Interviewer: The target is a histidine kinase/HSP90-like ATPase domain-containing protein from Candidatus Woesebacteria, possibly just one domain of it.

Target sequence: MNDSLTEAKNWAVSLTPLEPNQKHYCKTRDIFQARLEHFKDEMIKSVGENTASLITAVAGEIGNNSFDHNLGNWPDILGIYFSYSLTQKRIILADRGLGILATLKKVKPQLTDHKEALKTAFTETISGRAPENRGNGLKFVRKVITENSLRLSFQTGNALLQLKDQDVSMKIEETEDKMRGCLAVIEY

Starting nanobody, numbered sequentially: QVQLQESGGGLVQAGGSLRLSCAASGSSFIFFAMDWDRQAPGKQRELVATIIIGRKPYYADSVKGRFTISRDNAKNTVYLQMNSLKPEDTAVYYCNAEAFAGDDDIDVYWGQGTQVTVSS

Structure prediction before any mutation:
């Protein structure tokens, strides 16, 4: 199967550091932002400005986190995988960055487990000084997903979070496959 | 059928300048992003500069301050002004362009490349 989800997953878990399909490869934050803005403009035509703005804000936070936490320190392949389908109502984001555990250890050095790190990223406010503290936009992502008719799948390391509308608890599963970075799927 | 054609490469002494051009033909639309990449012998291709409509140009650290990317939308052409050239700038330089295609696709185009050789 050669769909974008299979492509992104294979890229994220691969031991071979090759660039992904260029149609979905954003080497820089600016290319990601330009493609995201176009996607929003196209979505507005079908779901309206308010819904399109929420969906693109979620995708934007996830994609910008990849750049915020890896710029200048990408382990092998810089940038992100970013694809979307207006027909399937699905967004896919992936990176080969440091991953959530390594990133959060910089402010919570006691974390040693991918599942703990993932739970922390989506539930806790990272202590910081406004307005420059944008290190944990994933709490905002959880809020938008759970308060709207949206779904999110998010994997880092061997930890997988699945969130949907009205979830009140955090269920994080362990996966058999493993990645260093992140893979996110948003469905609306 | 869209085609990108680079020109302006050649042999130049260290410290010299060259101006690369990349002209698009077969398109009536404006590309949202145009890049210059380069590949030196035995090395991986690397991004040199990017110009995106409505945004500041991006430059790789190795060329920042020496190279300038610009575009002429009326001519569907992107340029790379290369000043203070160094032997390590020797590479094949490729033009790349991206256009939005329909509602959820992106078309990507590459040129054939133009050789730049900087002698010491």
């Amino acid at each position: 199967m050669n769909d974008s989800l299979t492509e992104a997953k294979n890229w994220a878990v691969s031991l071979t550091p090759l660039e992904p399909n260029q149609k979905h490869y954003c080497k820089t934050r600016d290319i990601f932002q330009a493609r995201l803005e176009h996607f929003k403009d196209e979505m507005i035509k079908s779901v309206g400005e308010n819904t399109a703005s929420l969906i693109t804000a979620v995708a934007g936070e996830i994609g910008n986190n990849s750049f915020d936490h890896n710029l200048g320190n990408w382990p092998d392949i810089l940038g992100i995988y970013f694809s979307y389908s207006l027909t399937q109502k699905r967004i896919i984001l992936a990176d080969r960055g440091l991953g959530i555990l390594a990133t959060l250890k910089k402010v919570k050095p006691q974390l040693t487990d991918h599942k703990e790190a993932l739970k922390t990223a989506f539930t806790e406010t990272i202590s910081g000084r406004a307005p420059e503290n944008r290190g944990n936009g994933l709490k905002f992502v959880r809020k938008v997903i759970t308060e709207n008719s949206l779904r999110l799948s998010f994997q880092t390391g061997n930890a997988l979070l699945q969130l949907k509308d009205q979830d009140v608890s955090m269920k994080i599963e362990e996966t058999e496959d493993k990645m260093r970075g992140c893979l996110a799927v948003i469905e609306y | 059928q869209v085609q990108l054609q680079e020109s302006g490469g050649g042999l130049v002494q260290a410290g010299g300048s060259l101006r690369l051009s990349c002209a698009a033909s077969g398109s009536s639309f404006i590309f949202f992003a145009m890049d210059w990449d380069r590949q030196a012998p035995g090395k991986q291709r690397e991004l040199v500069a990017t110009i995106i409509i409505g945004r500041k140009p991006y430059y790789a650290d190795s060329v920042k301050g020496r190279f300038t990317i610009s575009r002429d939308n009326a001519k569907n052409t992107v340029y790379l002004q290369m000043n203070s050239l160094k032997p390590e700038d020797t590479a094949v330089y490729y033009c790349n362009a991206e256009a939005f295609a329909g509602d959820d696709d992106i078309d990507v185009y590459w040129g054939q490349g133009t050789q730049v050789t900087v002698s010491s």

Designer: Every structure and every change in binding here is a prediction, not a measurement.

Interviewer: What happens with F100N, in the nanobody's CDR3?

Designer: Predicted binding is much weaker. In the starting template, Phe100 rests against the target's Arg35 and His38, on a helix. The variant has no reliable pose, so its contacts are unknown, but a small, polar asparagine probably cannot replace the broad face of the ring.

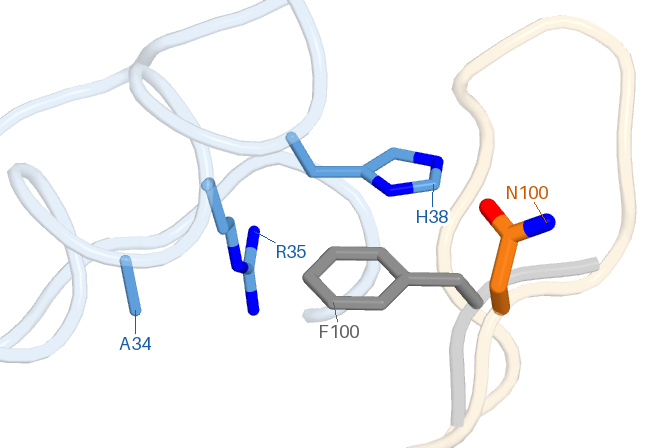
F100N overlaid on the template's pose near Ala34, Arg35 and His38, with the old side chain gray, the new one orange and target residues blue. The close-ups each come from a single predicted structure, whose polar contacts are dashed; the text counts only contacts that most of the models share.

Interviewer: And I52Y, in CDR2?

Designer: That also weakens predicted binding sharply. Ile52 sits against the target's Asp30 and Ile31, and with tyrosine the complex cannot be placed with confidence. The likely trouble is a ring too bulky for a spot so close to the helix.

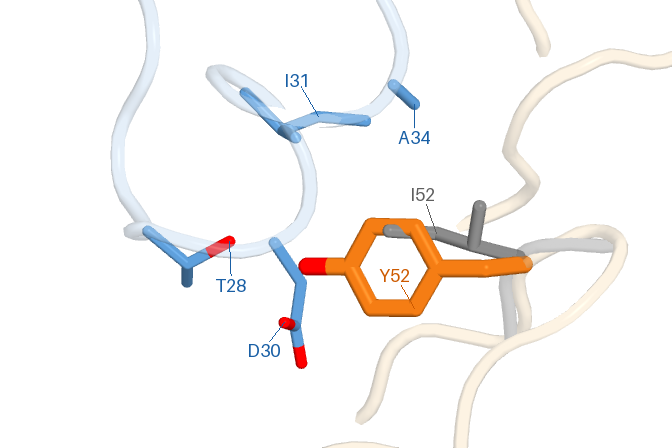
I52Y overlaid on the template's pose near the target's Thr28, Asp30, Ile31 and Ala34.

Interviewer: What about I106Y, in CDR3?

Designer: The variant is predicted to bind far more weakly. Ile106 leans on the target's Arg35, whose side chain offers a hydrocarbon stretch as well as a charge. Tyrosine can stack on arginine in general, but no dependable pose emerges here, perhaps because the ring lacks room.

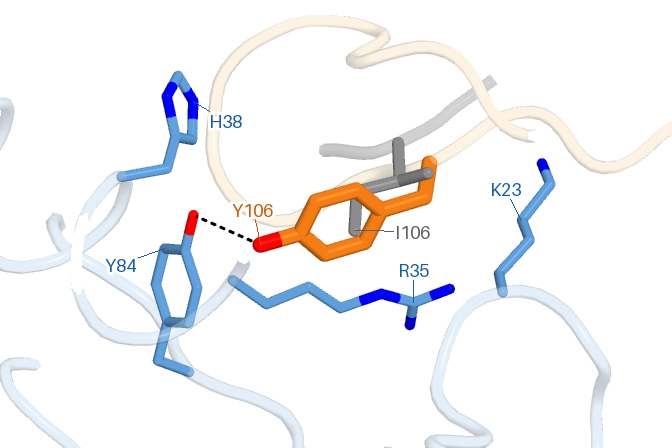
I106Y with the target's Lys23, Arg35, His38 and Tyr84.

Interviewer: How does its neighbor respond to D105E?

Designer: Predicted binding is about the same. Asp105 forms a salt bridge with the target's Lys23, which the longer glutamate only grazes. The nanobody's Asp107 pairs with that lysine instead, its Asp35 pairs with target Lys27, and its Arg55 hydrogen-bonds to target Gln33, while its Trp110 leaves target Gln22. These shifts may cancel out. The template keeps Asp105.

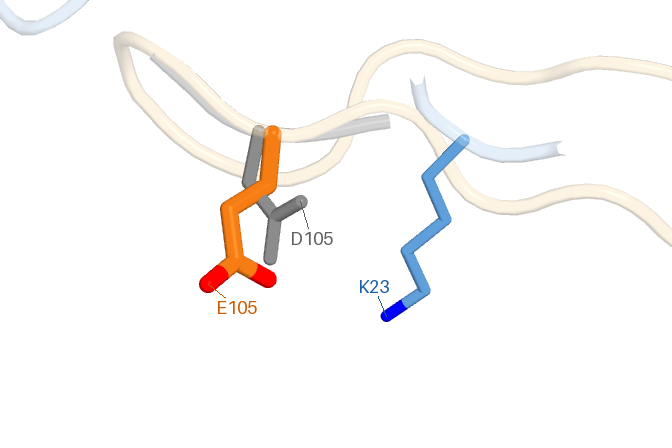
D105E with the target's Lys23.

Interviewer: What comes of R55N in CDR2 together with F100M?

Designer: Much weaker predicted binding, with no trustworthy pose. Arg55 lies along the target's Asp30 and Gln33 and forms salt bridges with Asp30 and Glu37. Asparagine lacks its charge and reach, while methionine lacks the flat ring that Phe100 lays on target Arg35 and His38. Either edit could hurt, and this variant cannot separate them.

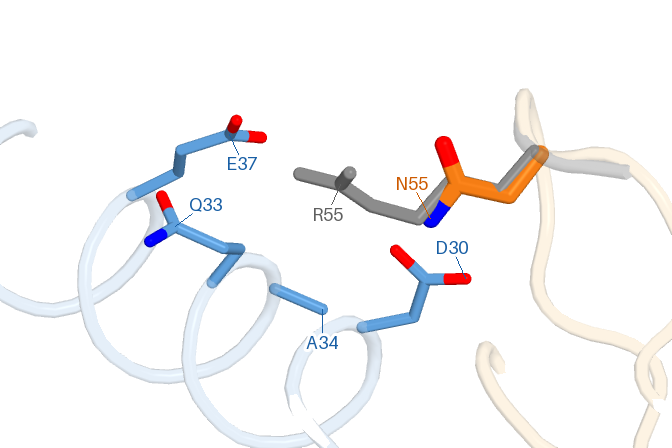
R55N overlaid on the template's pose near the target's Asp30, Gln33, Ala34 and Glu37.

Interviewer: And R55V alone?

Designer: Predicted binding is weaker. Valine still touches the target's Asp30, but the salt bridges and the Gln33 contact disappear. Elsewhere, the nanobody's Phe100 slips off target Arg35 and its Trp110 loses a hydrogen bond to target Gln22. I infer that this acidic patch needs a long, positive partner.

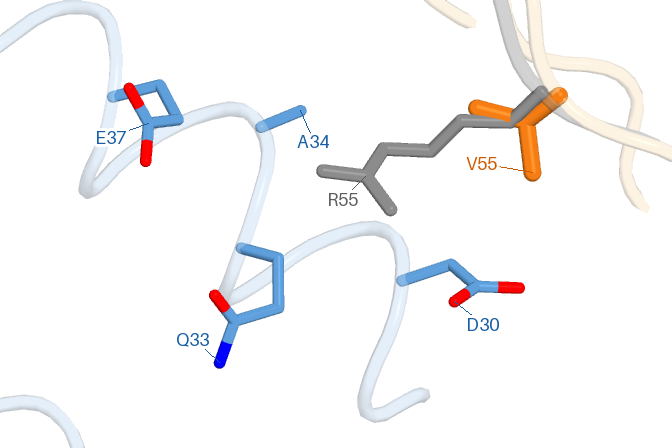
R55V with the target's Asp30, Gln33, Ala34 and Glu37.

Interviewer: What does V108E do, late in CDR3?

Designer: It makes predicted binding far weaker. Valine nestles against the target's Gln22, in a loop, and the glutamate variant yields no credible pose. A charge may be costly to shield from water there, and it adds to an already acidic CDR3.

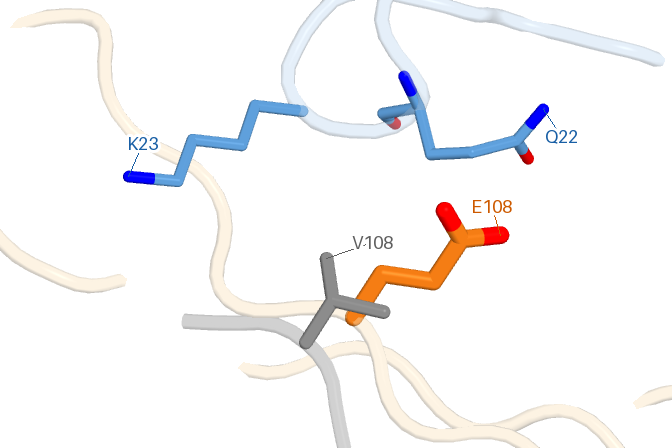
V108E with the target's Gln22 and Lys23.

Interviewer: How does Y58L fare, in CDR2?

Designer: Predicted binding is essentially unchanged. Tyrosine contacts the target's Thr28, and leucine keeps that contact while also reaching Asp30. Nonpolar bulk seems to be enough here, without the ring or hydroxyl. With nothing gained overall, Tyr58 stays in the template.

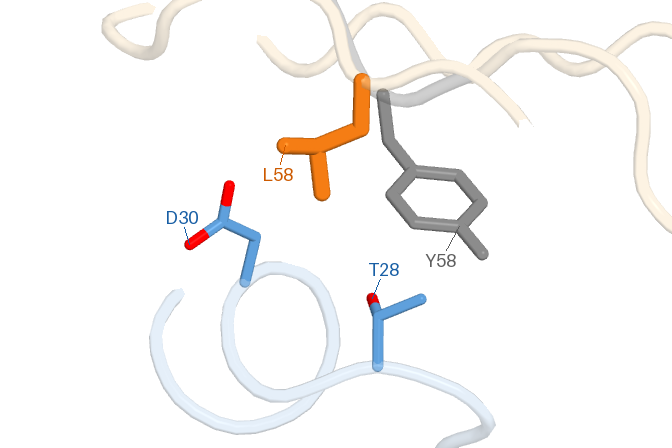
Y58L with the target's Thr28 and Asp30.

Interviewer: What about F100L?

Designer: Predicted binding is a great deal weaker, and the pose becomes uncertain. Leucine is hydrophobic, yet apparently cannot stand in for phenylalanine against the target's Arg35 and His38. Taken with the asparagine result, this suggests that the flat aromatic shape matters, since it suits both arginine and histidine.

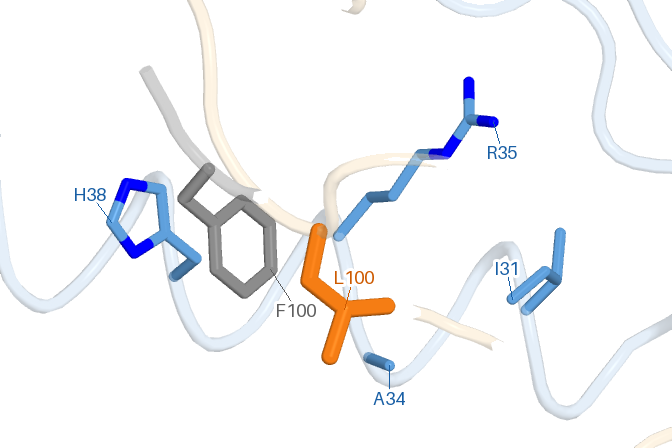
F100L overlaid on the template's pose near the target's Ile31, Ala34, Arg35 and His38.

Interviewer: And F32I, in CDR1?

Designer: The prediction is for much weaker binding. Phe32 covers the target's Ile31, Ala34 and Arg35, which lie together on one face of the helix. Isoleucine gives no settled pose. Being shorter and branched near the backbone, it probably cannot span that surface.

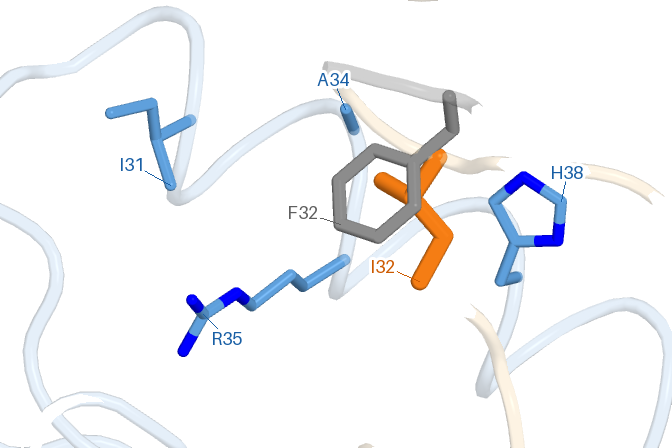
F32I with the target's Ile31, Ala34, Arg35 and His38.

Interviewer: Back in CDR3, what follows from D104P?

Designer: Far weaker predicted binding. Asp104 fits against the target's Tyr84, Ser85 and Leu86, at the end of a strand, and hydrogen-bonds to the Leu86 backbone. Proline has no polar side chain for such a bond and restricts the loop's shape. Without a reliable pose, I cannot say which matters more.

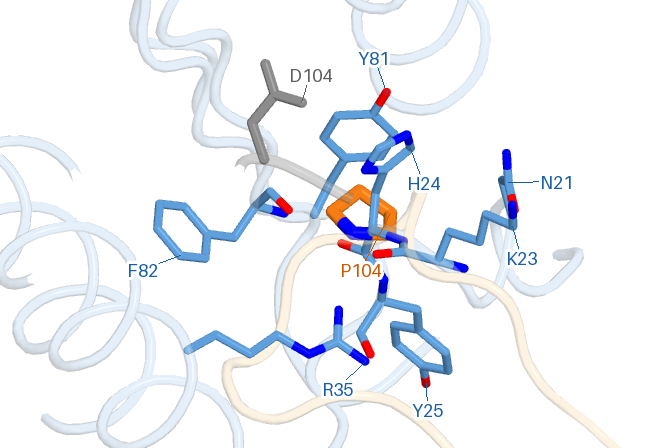
D104P overlaid on the template's pose, with target residues including Lys23, Arg35, Tyr81 and Phe82.

Interviewer: And D104F at the same position?

Designer: Predicted binding is weaker, though less drastically. The ring contacts the target's Tyr84 and Leu86 and extends to Glu42, but the Ser85 contact and the backbone hydrogen bond are gone. The nanobody's Asp103 also loses touch with Leu86. Both replacements are consistent with a need for a small, polar side chain here.

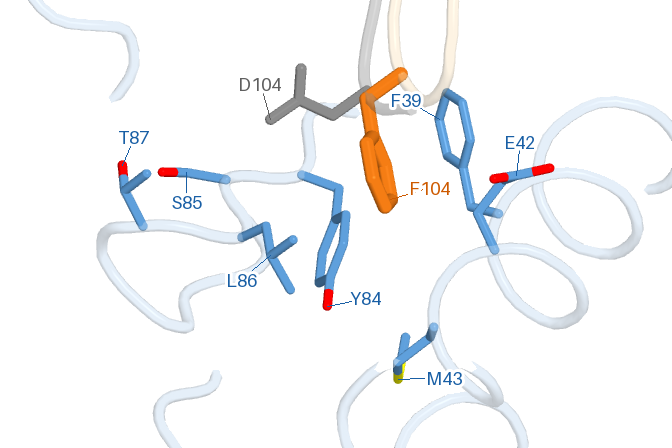
D104F with target residues including Glu42, Tyr84, Ser85 and Leu86.

Interviewer: What happens when R55S and D103Y come together?

Designer: Predicted binding becomes much weaker, and no convincing pose remains. Serine cannot make Arg55's salt bridges with the target's Asp30 and Glu37, while tyrosine adds bulk where Asp103 meets target Leu86. Since losing the arginine already hurts in R55V, the tyrosine cannot be judged from this pair.

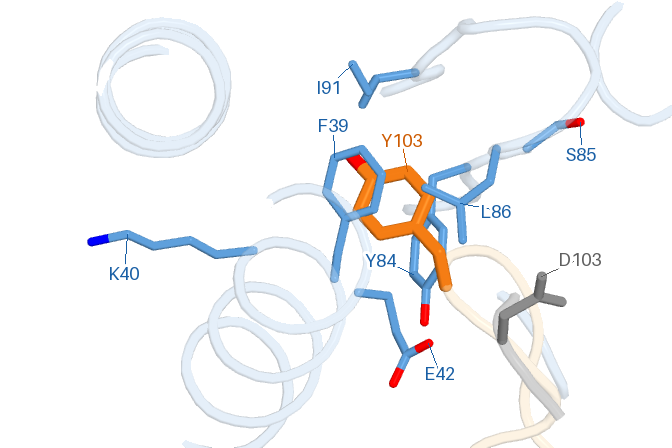
D103Y overlaid on the template's pose, with target residues including Glu42, Tyr84, Ser85 and Leu86.

Interviewer: What about D105G?

Designer: There is no real change in predicted binding. Glycine gives up the salt bridge with the target's Lys23 and makes no lasting contact, while the nanobody's Asp103 gains hydrogen bonds to target Thr87 and the Leu86 backbone. As with D105E, that salt bridge looks dispensable, perhaps because the loop can adjust. The template is still the starting design.

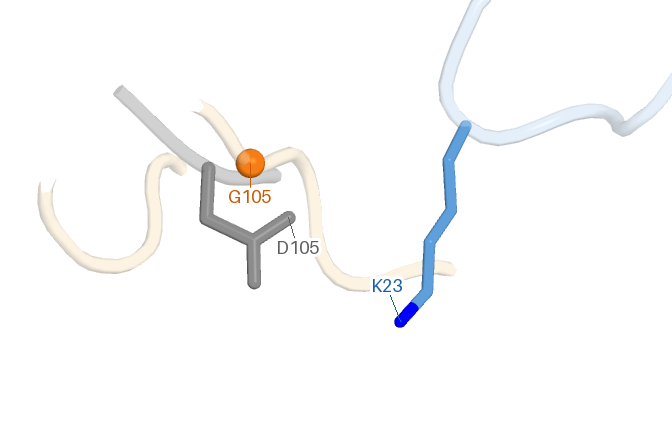
D105G with the target's Lys23.

Interviewer: How do I30S in CDR1 and D103E in CDR3 fare together?

Designer: Predicted binding is stronger, and this variant becomes the template. Neither isoleucine nor serine at nanobody position 30 holds a contact with the target. Glu103 keeps the contact with target Leu86 and also reaches Glu42, although that brings like charges close. The backbone of the nanobody's Gly102 gains a hydrogen bond to target His38. A better seated loop might outweigh the repulsion, but neither edit appears alone, so neither can take the credit.

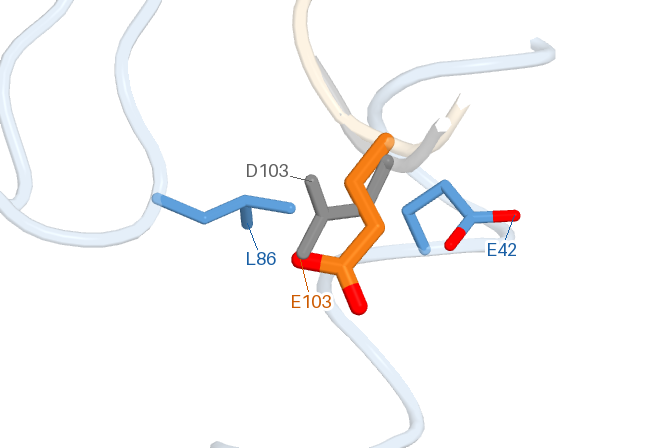
D103E with the target's Glu42 and Leu86.

Interviewer: On that template, what does K56L do in CDR2?

Designer: It leaves predicted binding about level. Lysine and leucine both only brush the target's Asp30, so the charge probably contributes little from this distance, unlike that of Arg55 next door. The template retains Lys56.

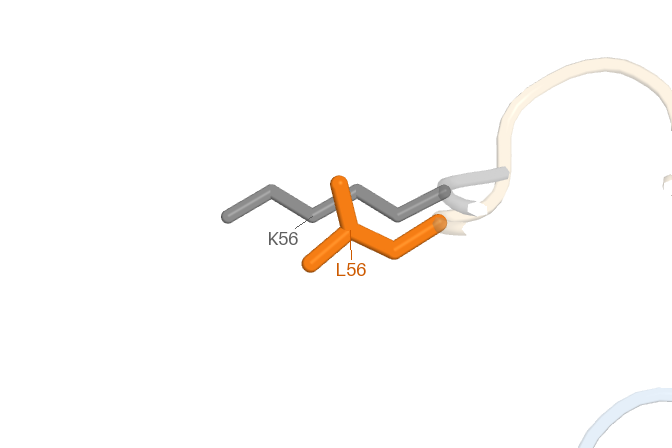
K56L, with no target residue near enough to be drawn.

Interviewer: And E98Q, in CDR3?

Designer: The variant has stronger predicted binding. In the template, Glu98 forms a salt bridge with the target's Arg35 and a hydrogen bond to Gln22. Glutamine keeps only a hydrogen bond to Arg35, and the nanobody's Asn96 and Trp110 also lose their hydrogen bonds to Gln22. Meanwhile its Thr50 meets target Ile31, its framework Gln44 hydrogen-bonds to the backbone of target Pro17, and its Asp37 comes near the like charge of target Glu19.

These mixed changes do not clearly explain the gain. Possibly a neutral amide is cheaper to bury than a carboxylate. Gln98 joins the template.

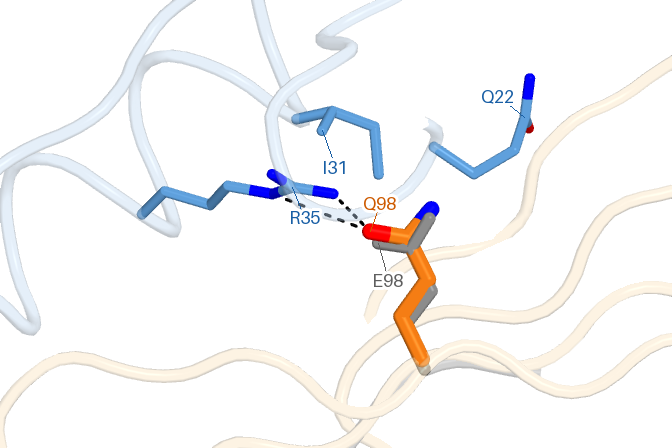
E98Q with the target's Gln22, Ile31 and Arg35.

Interviewer: What is the effect of I52V?

Designer: Predicted binding is stronger, so the edit is kept. Valine holds the same contacts as isoleucine, with the target's Asp30 and Ile31. Elsewhere, the nanobody's Asp104 picks up contact with target Tyr84, and its Trp110 moves off target Gln22. The slightly smaller side chain may let CDR2 settle more easily against the helix, which would also fit the poor result with tyrosine.

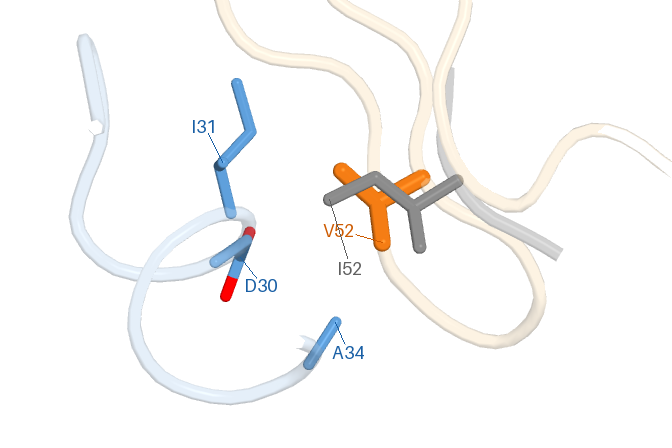
I52V with the target's Asp30, Ile31 and Ala34.

Interviewer: Which design is best overall?

Designer: This latest template, carrying I30S, I52V, E98Q and D103E. Its predicted binding is much stronger than the starting design's, and its interface is modelled with confidence.

Final sequence: QVQLQESGGGLVQAGGSLRLSCAASGSSFSFFAMDWDRQAPGKQRELVATIVIGRKPYYADSVKGRFTISRDNAKNTVYLQMNSLKPEDTAVYYCNAQAFAGEDDIDVYWGQGTQVTVSS

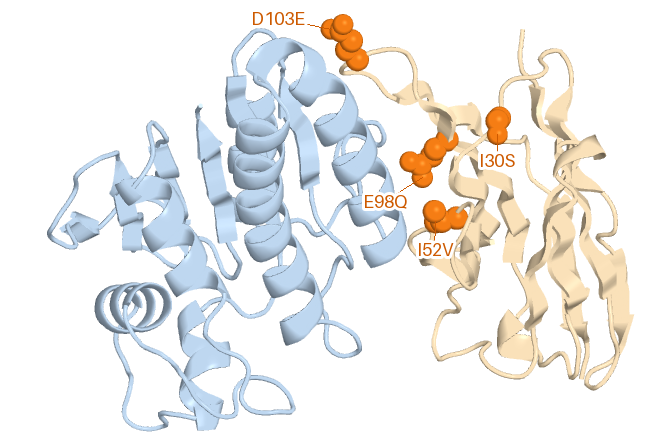
The final complex, with the target pale blue, the nanobody pale orange and side chains that differ from the start as orange spheres.

Interviewer: So what does this target want from a binder?

Designer: The predictions favor a close fit to the target helix running from Asp30 to His38. On the nanobody, that means aromatic rings at Phe32 and Phe100, around target Ala34, Arg35 and His38, and a compact hydrophobic residue such as Val52 against target Asp30 and Ile31. A long, positive Arg55 serves target Asp30 and Glu37.

In CDR3, they favor neutral Gln98 over glutamate, small, polar Asp104 at the backbone of target Leu86, and branched, nonpolar Ile106 and Val108 against target Arg35 and Gln22. Ser30 and Glu103 are supported only as a pair. In the final model, acidic nanobody residues also pair with target Lys23 and Lys27, although position 105 tolerates change, as do 56 and 58.

The edits to avoid, by these predictions, are aliphatic or small polar replacements for those rings, tyrosine at 52 or 106, loss of Arg55, proline or phenylalanine at 104, and a negative charge at 108.